# Designing a minibinder against a Fodinicurvata PAS domain-containing protein

Target sequence: MLRTEEVALSQEGLPDLYRLYCYWNSLRSGGELPRKRHLDPLELRDLLDWIFLVEVRRSSDGQPDFIYRLVGEGIMSIHQIRMKGLRPQDLQPTQFGQIIYRHYCEALQREDAIVHSISGWQDSRTPHYCRILLPLSDESGAVCFFLAADHHPPSQRRQSEAYFRNAIQEQEEMPRLLELRGCLEQSHKV

Starting binder sequence: MNLSPEERRIIERVEARMKGLGFELTPEFIDLIERVVADLARSSDLSSEEIVDEAIRILFQRQT

Predicted complex (target, then binder):
């Protein structure tokens, strides 16, 4: 069971996320959100393993859609999948992806920085990390990207890796479980 | 395309940095890196270090 909550950002508690926030805030002009074209990856180089970029799109019915455009190597090592081009709904387990989608919708509506803590239970193994979302706008002022970062405490990385590893293993087993269920249904018909 | 030893070293540094950002080094992306580095080397008097930095900025914006 995943538990998530919005948390306060502080230099003492979340120094790397705080540093990213300060960089993002320094790019604001006249209260406007920063633009993606103003991002300089060299200013972020100390954090690059833990940074990601999400594109915000609108489908034809107005529903927001989110696509990973850049995902740092540290984040990919936690999830053990290649995330670029995926959506939150493509992440595993499905419960995790659904919560991430809701967090991105919340950030989209707020149009300001937001930090969540993310914890959960699956077979007594839980992820435990924080993530910041920092909106970026297009020329019209609409949010078109999130600049984001994860903080995975080193002492808890094995827990988070195990959570996502278990989800991958369960997905690999699902087609086989569906085939077995089909076989049982066929025997009942005989 | 014939690349100088210096251009190859610059390209290798750009490739390592882009991989660290999470970009996959497909053959198509490697070709793009080579073109961006070659264009910078021909059209500017930037140092090798400055070419690496500017290539990363260009590639980041194009590929995101």
């Amino acid at each position: 069971m995943l538990r998530t909550e919005e948390v306060a950002l502080s230099q003492e508690g979340l120094p790397d996320l705080y540093r990213l926030y300060c960089y993002w805030n320094s790019l604001r002009s006249g209260g406007e959100l920063p633009r993606k074209r103003h991002l300089d990856p060299l200013e972020l180089r100390d954090l690059l393993d833990w940074i990601f970029l999400v594109e915000v799109r609108r489908s034809s019915d107005g529903q927001p859609d989110f696509i990973y455009r850049l995902v740092g190597e540290g984040i990919m090592s936690i999830h053990q999948i290649r995330m670029k081009g995926l959506r939150p709904q493509d992440l595993q387990p499905t419960q995790f992806g659904q919560i991430i989608y809701r967090h991105y919708c919340e950030a989209l509506q707020r149009e300001d920085a937001i930090v969540h803590s993310i914890s959960g239970w699956q077979d007594s193994r839980t992820p435990h990390y924080c993530r910041i979302l920092l909106p970026l706008s297009d020329e019209s002022g609409a949010v078109c990207f999130f600049l984001a970062a994860d903080h995975h405490p080193p002492s808890q990385r094995r827990q988070s890796e195990a959570y996502f590893r278990n989800a991958i293993q369960e997905q690999e087993e699902m087609p086989r479980l569906l085939e077995l269920r089909g076989c049982l249904e066929q025997s009942h018909k005989v | 395309m014939n690349l100088s030893p210096e251009e190859r070293r610059i390209i290798e540094r750009v490739e390592a940095r882009m991989k660290g950002l999470g970009f996959e080094l497909t053959p198509e992306f490697i070709d793009l890196i080579e073109r961006v580095v070659a264009d910078l080397a021909r059209s500017s008097d930037l140092s090798s270090e400055e070419i690496v930095d500017e290539a990363i900025r260009i590639l980041f914006q194009r590929q995101t």

All structures and binding outcomes here were predicted by computation, and none was measured.

## Trial 1: K19P

Following K19P, the target was predicted to be bound better than by the starting design. Lysine and proline alike only grazed target Glu73 from the binder's first helix. Elsewhere, binder Thr64 gained packing on target Leu70, while binder Ile56 left target Pro41. Proline may have adjusted the backbone, but the contacts gave no clear explanation. This variant became the reference, the best design so far and the base for further swaps.

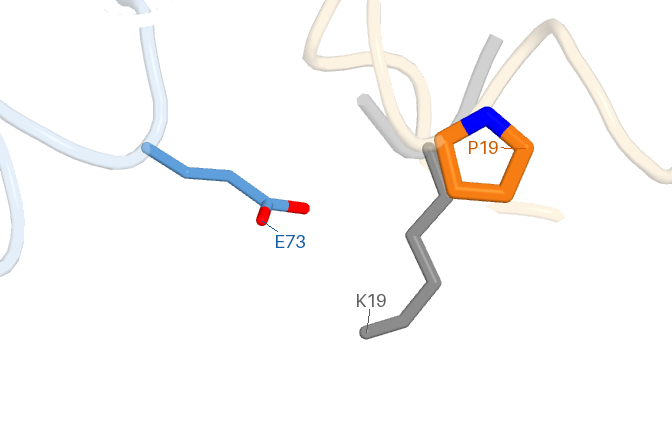
K19P near target Glu73, with the old side chain gray, the new one orange and target residues blue. The close-ups each come from a single predicted structure, whose polar contacts are dashed; some don't hold up in repeat predictions, and the text doesn't count them.

## Trial 2: R17E + R57K + F60L

R17E + R57K + F60L was predicted to be highly unfavorable for binding, and no reliable complex emerged. In the reference, first-helix Arg17 lay near the like-charged target Arg45. In the binder's third helix, Arg57 formed a salt bridge with target Asp40, and Phe60 packed against target Leu39, Pro41 and Leu70. Disturbing these last positions may have outweighed any relief of repulsion.

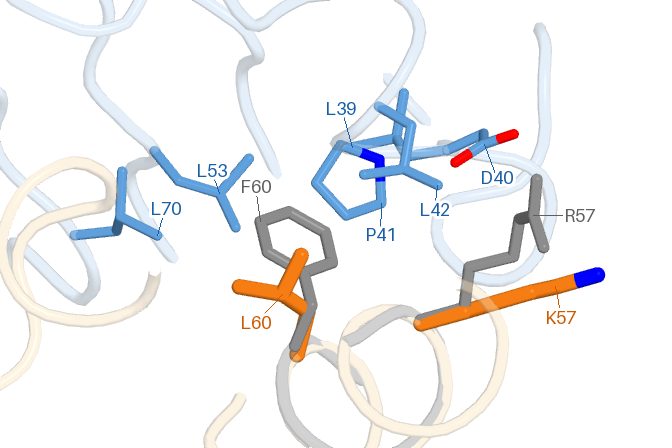
F60L and R57K laid onto the reference pose, near target Asp40, Pro41 and Leu70.

## Trial 3: Q63H

For Q63H, computed binding to the target was lower. Gln63, at the end of the binder's third helix, had only brushed target Arg69 and Lys84. Histidine formed hydrogen bonds with Lys84, so the new contacts did not account for the decline.

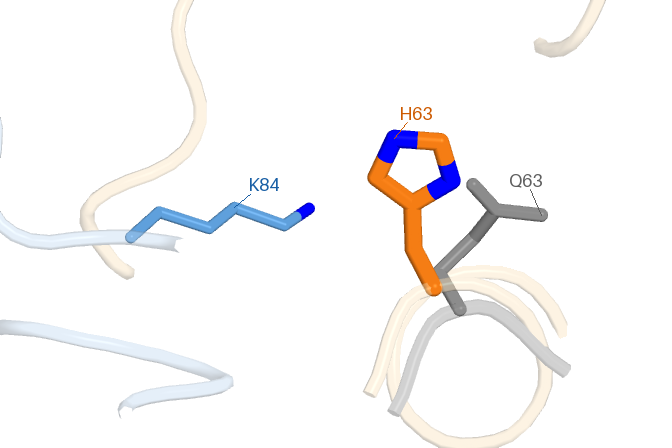
Q63H beside target Lys84.

## Trial 4: L21Q + G22S + R57S

The L21Q + G22S + R57S variant, modelled with the target, appeared a far weaker binder and had no dependable placement. Binder Leu21, in the first helix, had packed on target Leu48, and Gly22 in the following loop had skimmed target Val71. The swaps made a hydrophobic contact polar, restricted a flexible backbone and removed the charge facing target Asp40, so none could be blamed individually.

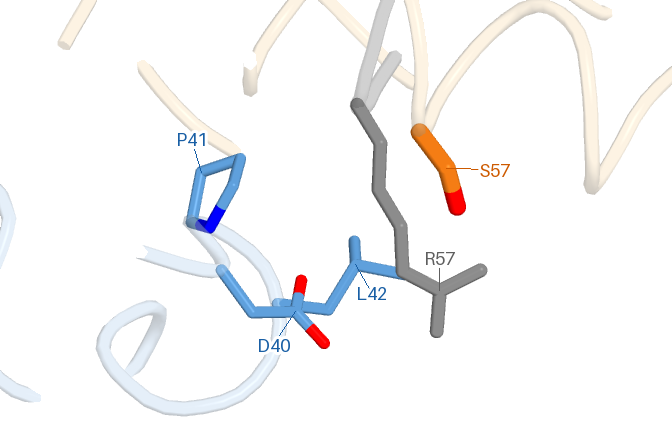
R57S superimposed on the reference pose, with target Asp40, Pro41 and Leu42.

## Trial 5: R57A

With R57A in place, predicted binding was far weaker than for the reference, and the binder's position became uncertain. Alanine has neither the reach nor the charge to pair with target Asp40. This lone swap suggested that binder Arg57 anchored the interface.

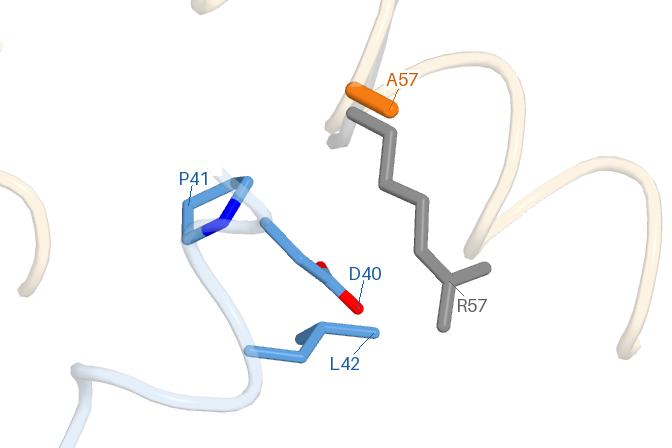
R57A with target Asp40, Pro41 and Leu42.

## Trial 6: D53K + R57L + Q63K

Against the reference, D53K + R57L + Q63K sharply lowered predicted affinity and left no trustworthy arrangement. In the binder's third helix, Asp53 had packed on target Leu42, while Gln63 was peripheral. Leucine could not replace the salt bridge to target Asp40, which may have been enough to explain the loss, although both lysines also added positive charge near basic target residues.

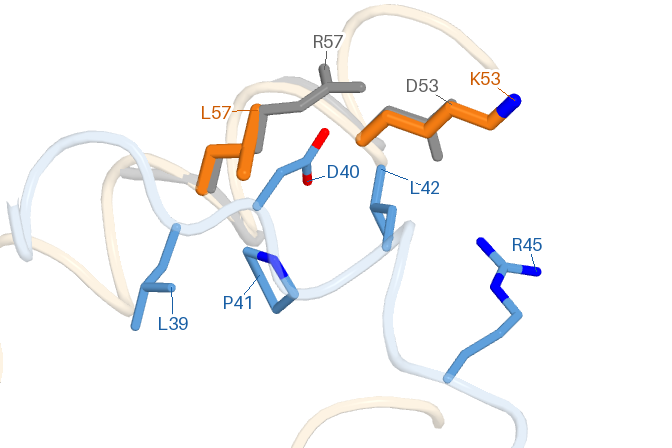
R57L and D53K laid onto the reference pose, near target Asp40, Leu42 and Arg45.

## Trial 7: R57N

Following R57N, the target was expected to be bound far worse than by the reference, with no convincing docked structure. Asparagine can donate hydrogen bonds, but it is short and neutral. Polarity alone apparently could not replace arginine's pairing with target Asp40.

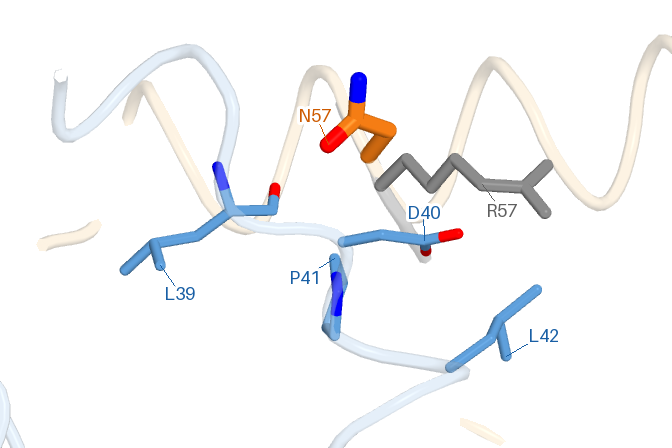
R57N with target Leu39 through Leu42.

## Trial 8: R57K

R57K was unfavorable for predicted binding, though less so than alanine or asparagine. Lysine packed on target Asp40 and Leu42 but lost the salt bridge. Its length and charge probably preserved the docking, while arginine's longer reach and broad guanidinium group seemed better suited to the carboxylate. The reference kept Arg57.

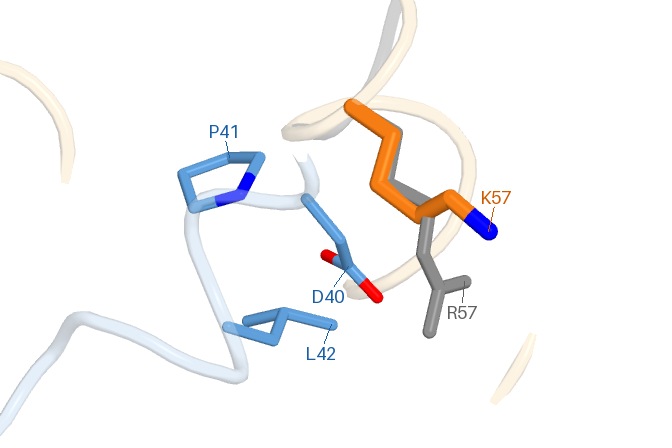
R57K beside target Asp40, Pro41 and Leu42.

## Trial 9: Q61Y

For Q61Y, modelled binding was lower. Gln61, in the binder's third helix, had hydrogen-bonded to target Lys36 and to the backbone of Lys36 and Leu39, while packing on Arg37. Tyrosine packed on Lys36 and Arg37 and kept a bond through its own backbone, but lost the side-chain bonds. Those seemed to matter more than the added packing, including that of binder Arg57 on target Leu42.

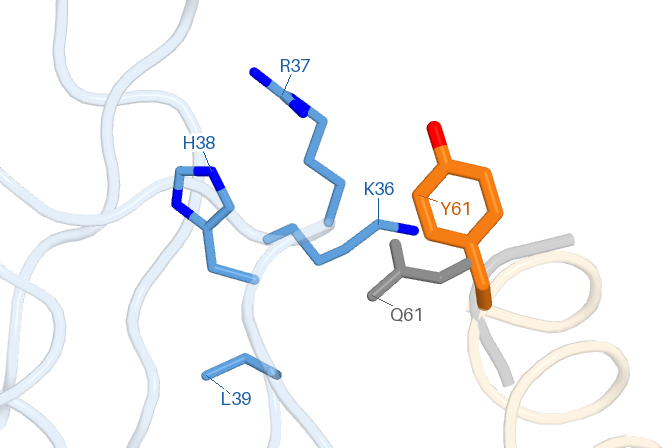
Q61Y beside target Lys36 through Leu39.

## Trial 10: L21Y

The L21Y variant appeared a stronger binder in the modelled complex. Tyrosine kept leucine's packing on target Leu48, extended it to Pro41 and hydrogen-bonded to the Pro41 backbone. A ring tipped with a hydroxyl plausibly suited this hydrophobic patch with its available carbonyl. Binder Ile56 and Arg57 also gained packing on Pro41, while binder Phe23 left target Leu70 and binder Arg17 drew away from target Arg45. The reference now carried K19P + L21Y.

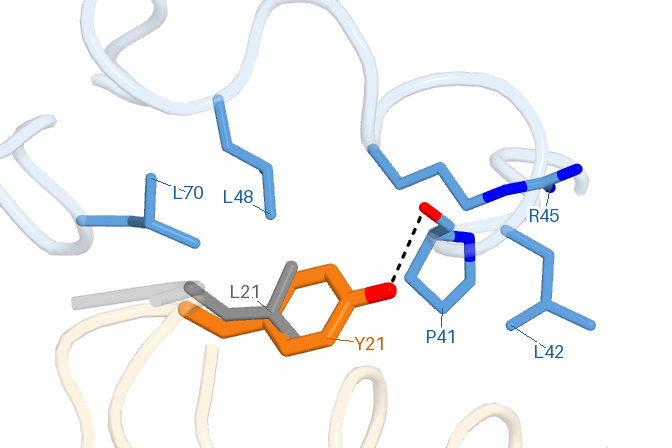
L21Y among target Pro41, Leu48 and Leu70.

## Trial 11: Q61H

With Q61H in place, predicted binding was about the same as for the reference. Histidine retained hydrogen bonds to target Lys36 and the Leu39 backbone, and packed on both residues and Arg37. Unlike tyrosine, this compact polar ring apparently could stand in for glutamine. The swap was not kept.

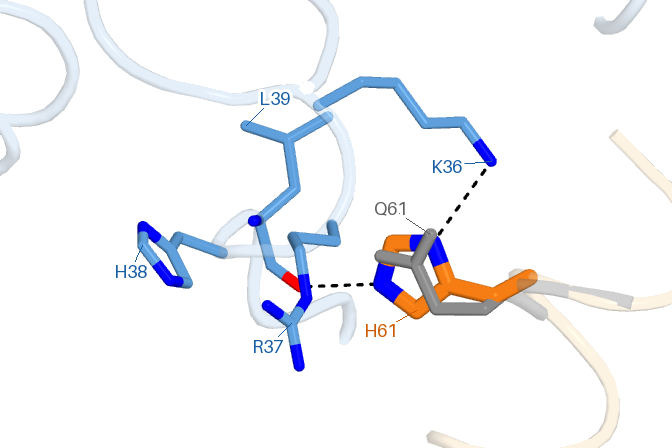
Q61H beside target Lys36 through Leu39.

## Trial 12: G20P + F60L + Q61H

Relative to the reference, G20P + F60L + Q61H greatly lowered computed affinity, and the complex could not be modelled with confidence. Binder Gly20 had made only glancing contact with target Leu48, whereas Phe60 had packed on target Leu39, Pro41, Leu53 and Leu70. Since Q61H alone was tolerated, the likely causes were a second consecutive proline distorting the first helix, leucine underfilling the phenylalanine site, or both.

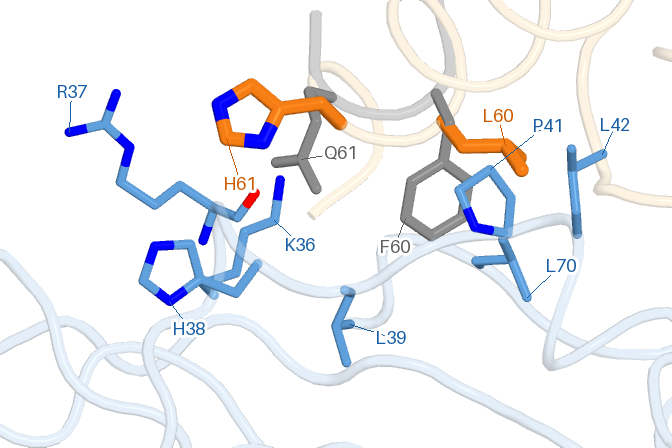
Q61H and F60L overlaid on the reference pose, near target Lys36, Leu39, Pro41 and Leu70.

## Trial 13: D53N

Following D53N, the target was predicted to be bound about as well as by the reference. The similarly sized asparagine still packed on target Leu42, suggesting that the charge was dispensable. Binder Gln61 lost its backbone's hydrogen bond to target Lys36 at no evident cost. Asp53 stayed in the reference.

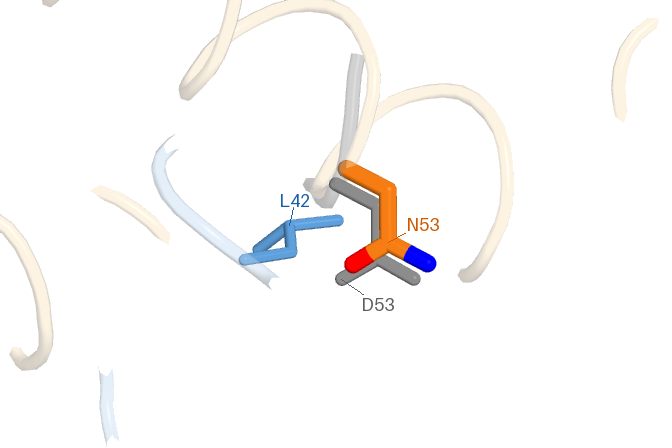
D53N against target Leu42.

## Trial 14: Y21F + G22E + I56M

Y21F + G22E + I56M was computed to be unfavorable for binding. Phenylalanine kept the packing on target Pro41 and Leu48 but lacked the hydroxyl for the backbone bond. Binder Glu22 gained packing on target Val71, Gly72, Glu73 and Met76 and bonded to the Glu73 backbone, yet brought like charges together. Third-helix Met56 scarcely reached target Pro41 and Leu42, where isoleucine had packed. Any of these could have contributed.

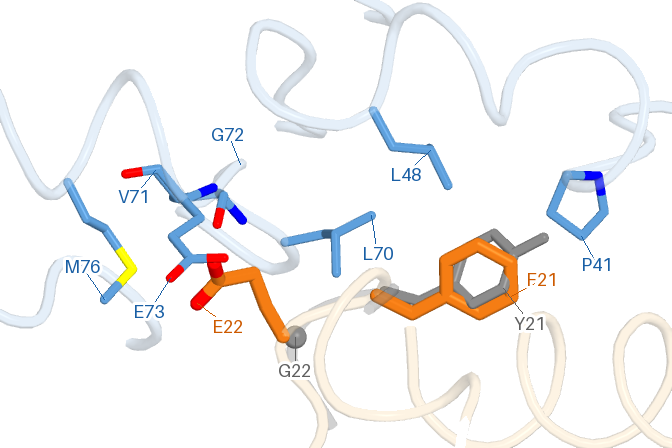
Y21F and G22E near target Pro41, Leu48 and Glu73.

## Trial 15: G20E + V52R + Q61H

For G20E + V52R + Q61H, predicted binding was higher. Binder Glu20 formed a salt bridge with target Arg45, which glycine could not offer. Third-helix position 52 made no lasting target contact as valine or arginine. His61 hydrogen-bonded to target Lys36 and the backbone of Arg37 and Leu39. Binder Tyr21 also reached target Leu70 and binder Arg17 settled against Arg45 despite their like charges, while Ile56 left target Pro41. The salt bridge was the likeliest benefit, but G20E was never tested alone. All these swaps entered the reference.

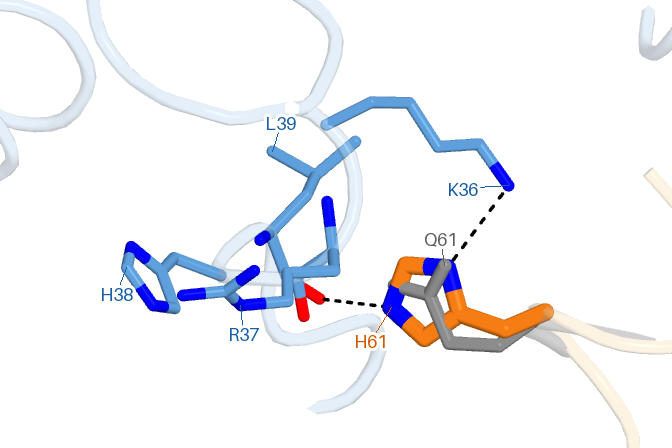
Q61H with target Lys36, Arg37, His38 and Leu39.

## Trial 16: Q63L

The Q63L variant, in its modelled complex, appeared a far weaker binder. Gln63 had held no stable target contact, and leucine only brushed target Lys84. Binder Glu24 even gained a salt bridge with target Arg82, so the contacts left the drop unexplained.

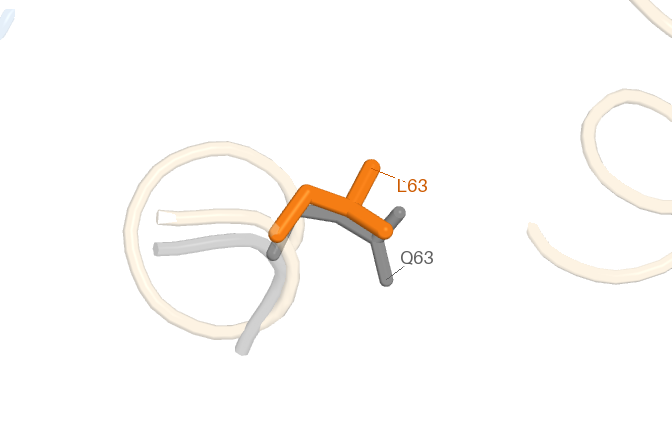
Q63L, with no target residue close enough to be drawn.

## Trial 17: H61Q

With H61Q in place, expected binding was about the same as for the reference. Glutamine again hydrogen-bonded to target Lys36 and the backbone of Lys36 and Leu39. This reversal suggested that the gain in trial 15 came from G20E, V52R or both. His61 was retained.

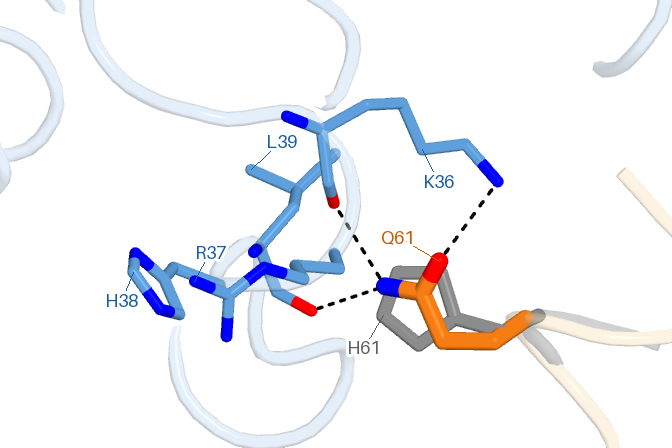
H61Q beside target Lys36 through Leu39.

## The final design

The best design, from trial 15, carried K19P + G20E + L21Y + V52R + Q61H. It had a confidently modelled interface and was predicted to bind far better than the starting design.

Final binder sequence: MNLSPEERRIIERVEARMPEYGFELTPEFIDLIERVVADLARSSDLSSEEIRDEAIRILFHRQT

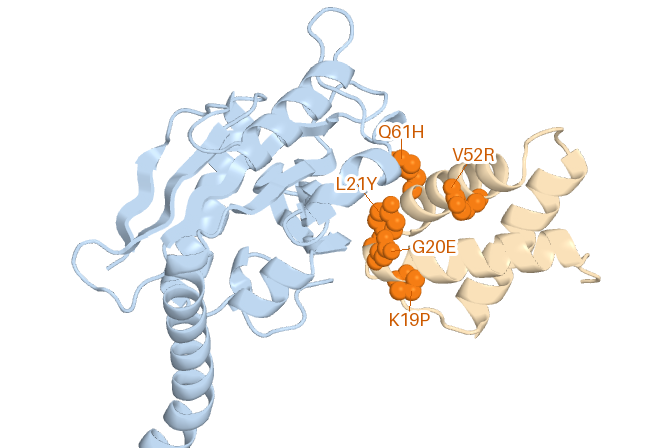
The final complex, with the target pale blue, the binder pale orange and side chains that differ from the start as orange spheres.

## What this target wants from a binder

The predictions favored arginine at binder position 57, paired with target Asp40; even lysine fell short. They favored tyrosine at 21, covering target Pro41, Leu48 and Leu70 and bonding to the Pro41 backbone. Position 61 suited glutamine or histidine, whose side chains hydrogen-bonded to target Lys36 and the nearby backbone, better than tyrosine. Proline at 19 also helped, for unclear reasons.

Evidence from combined swaps was less direct, but it supported glutamate at binder position 20 facing target Arg45, phenylalanine at 60 on the hydrophobic patch, and isoleucine at 56 against target Leu42. Binder position 53, also against Leu42, accepted aspartate or asparagine.

The predictions argued against replacing binder Arg57, against histidine or leucine in place of Gln63 despite its sparse contacts, and more tentatively against proline at 20, glutamate at 22 or a smaller side chain at 60.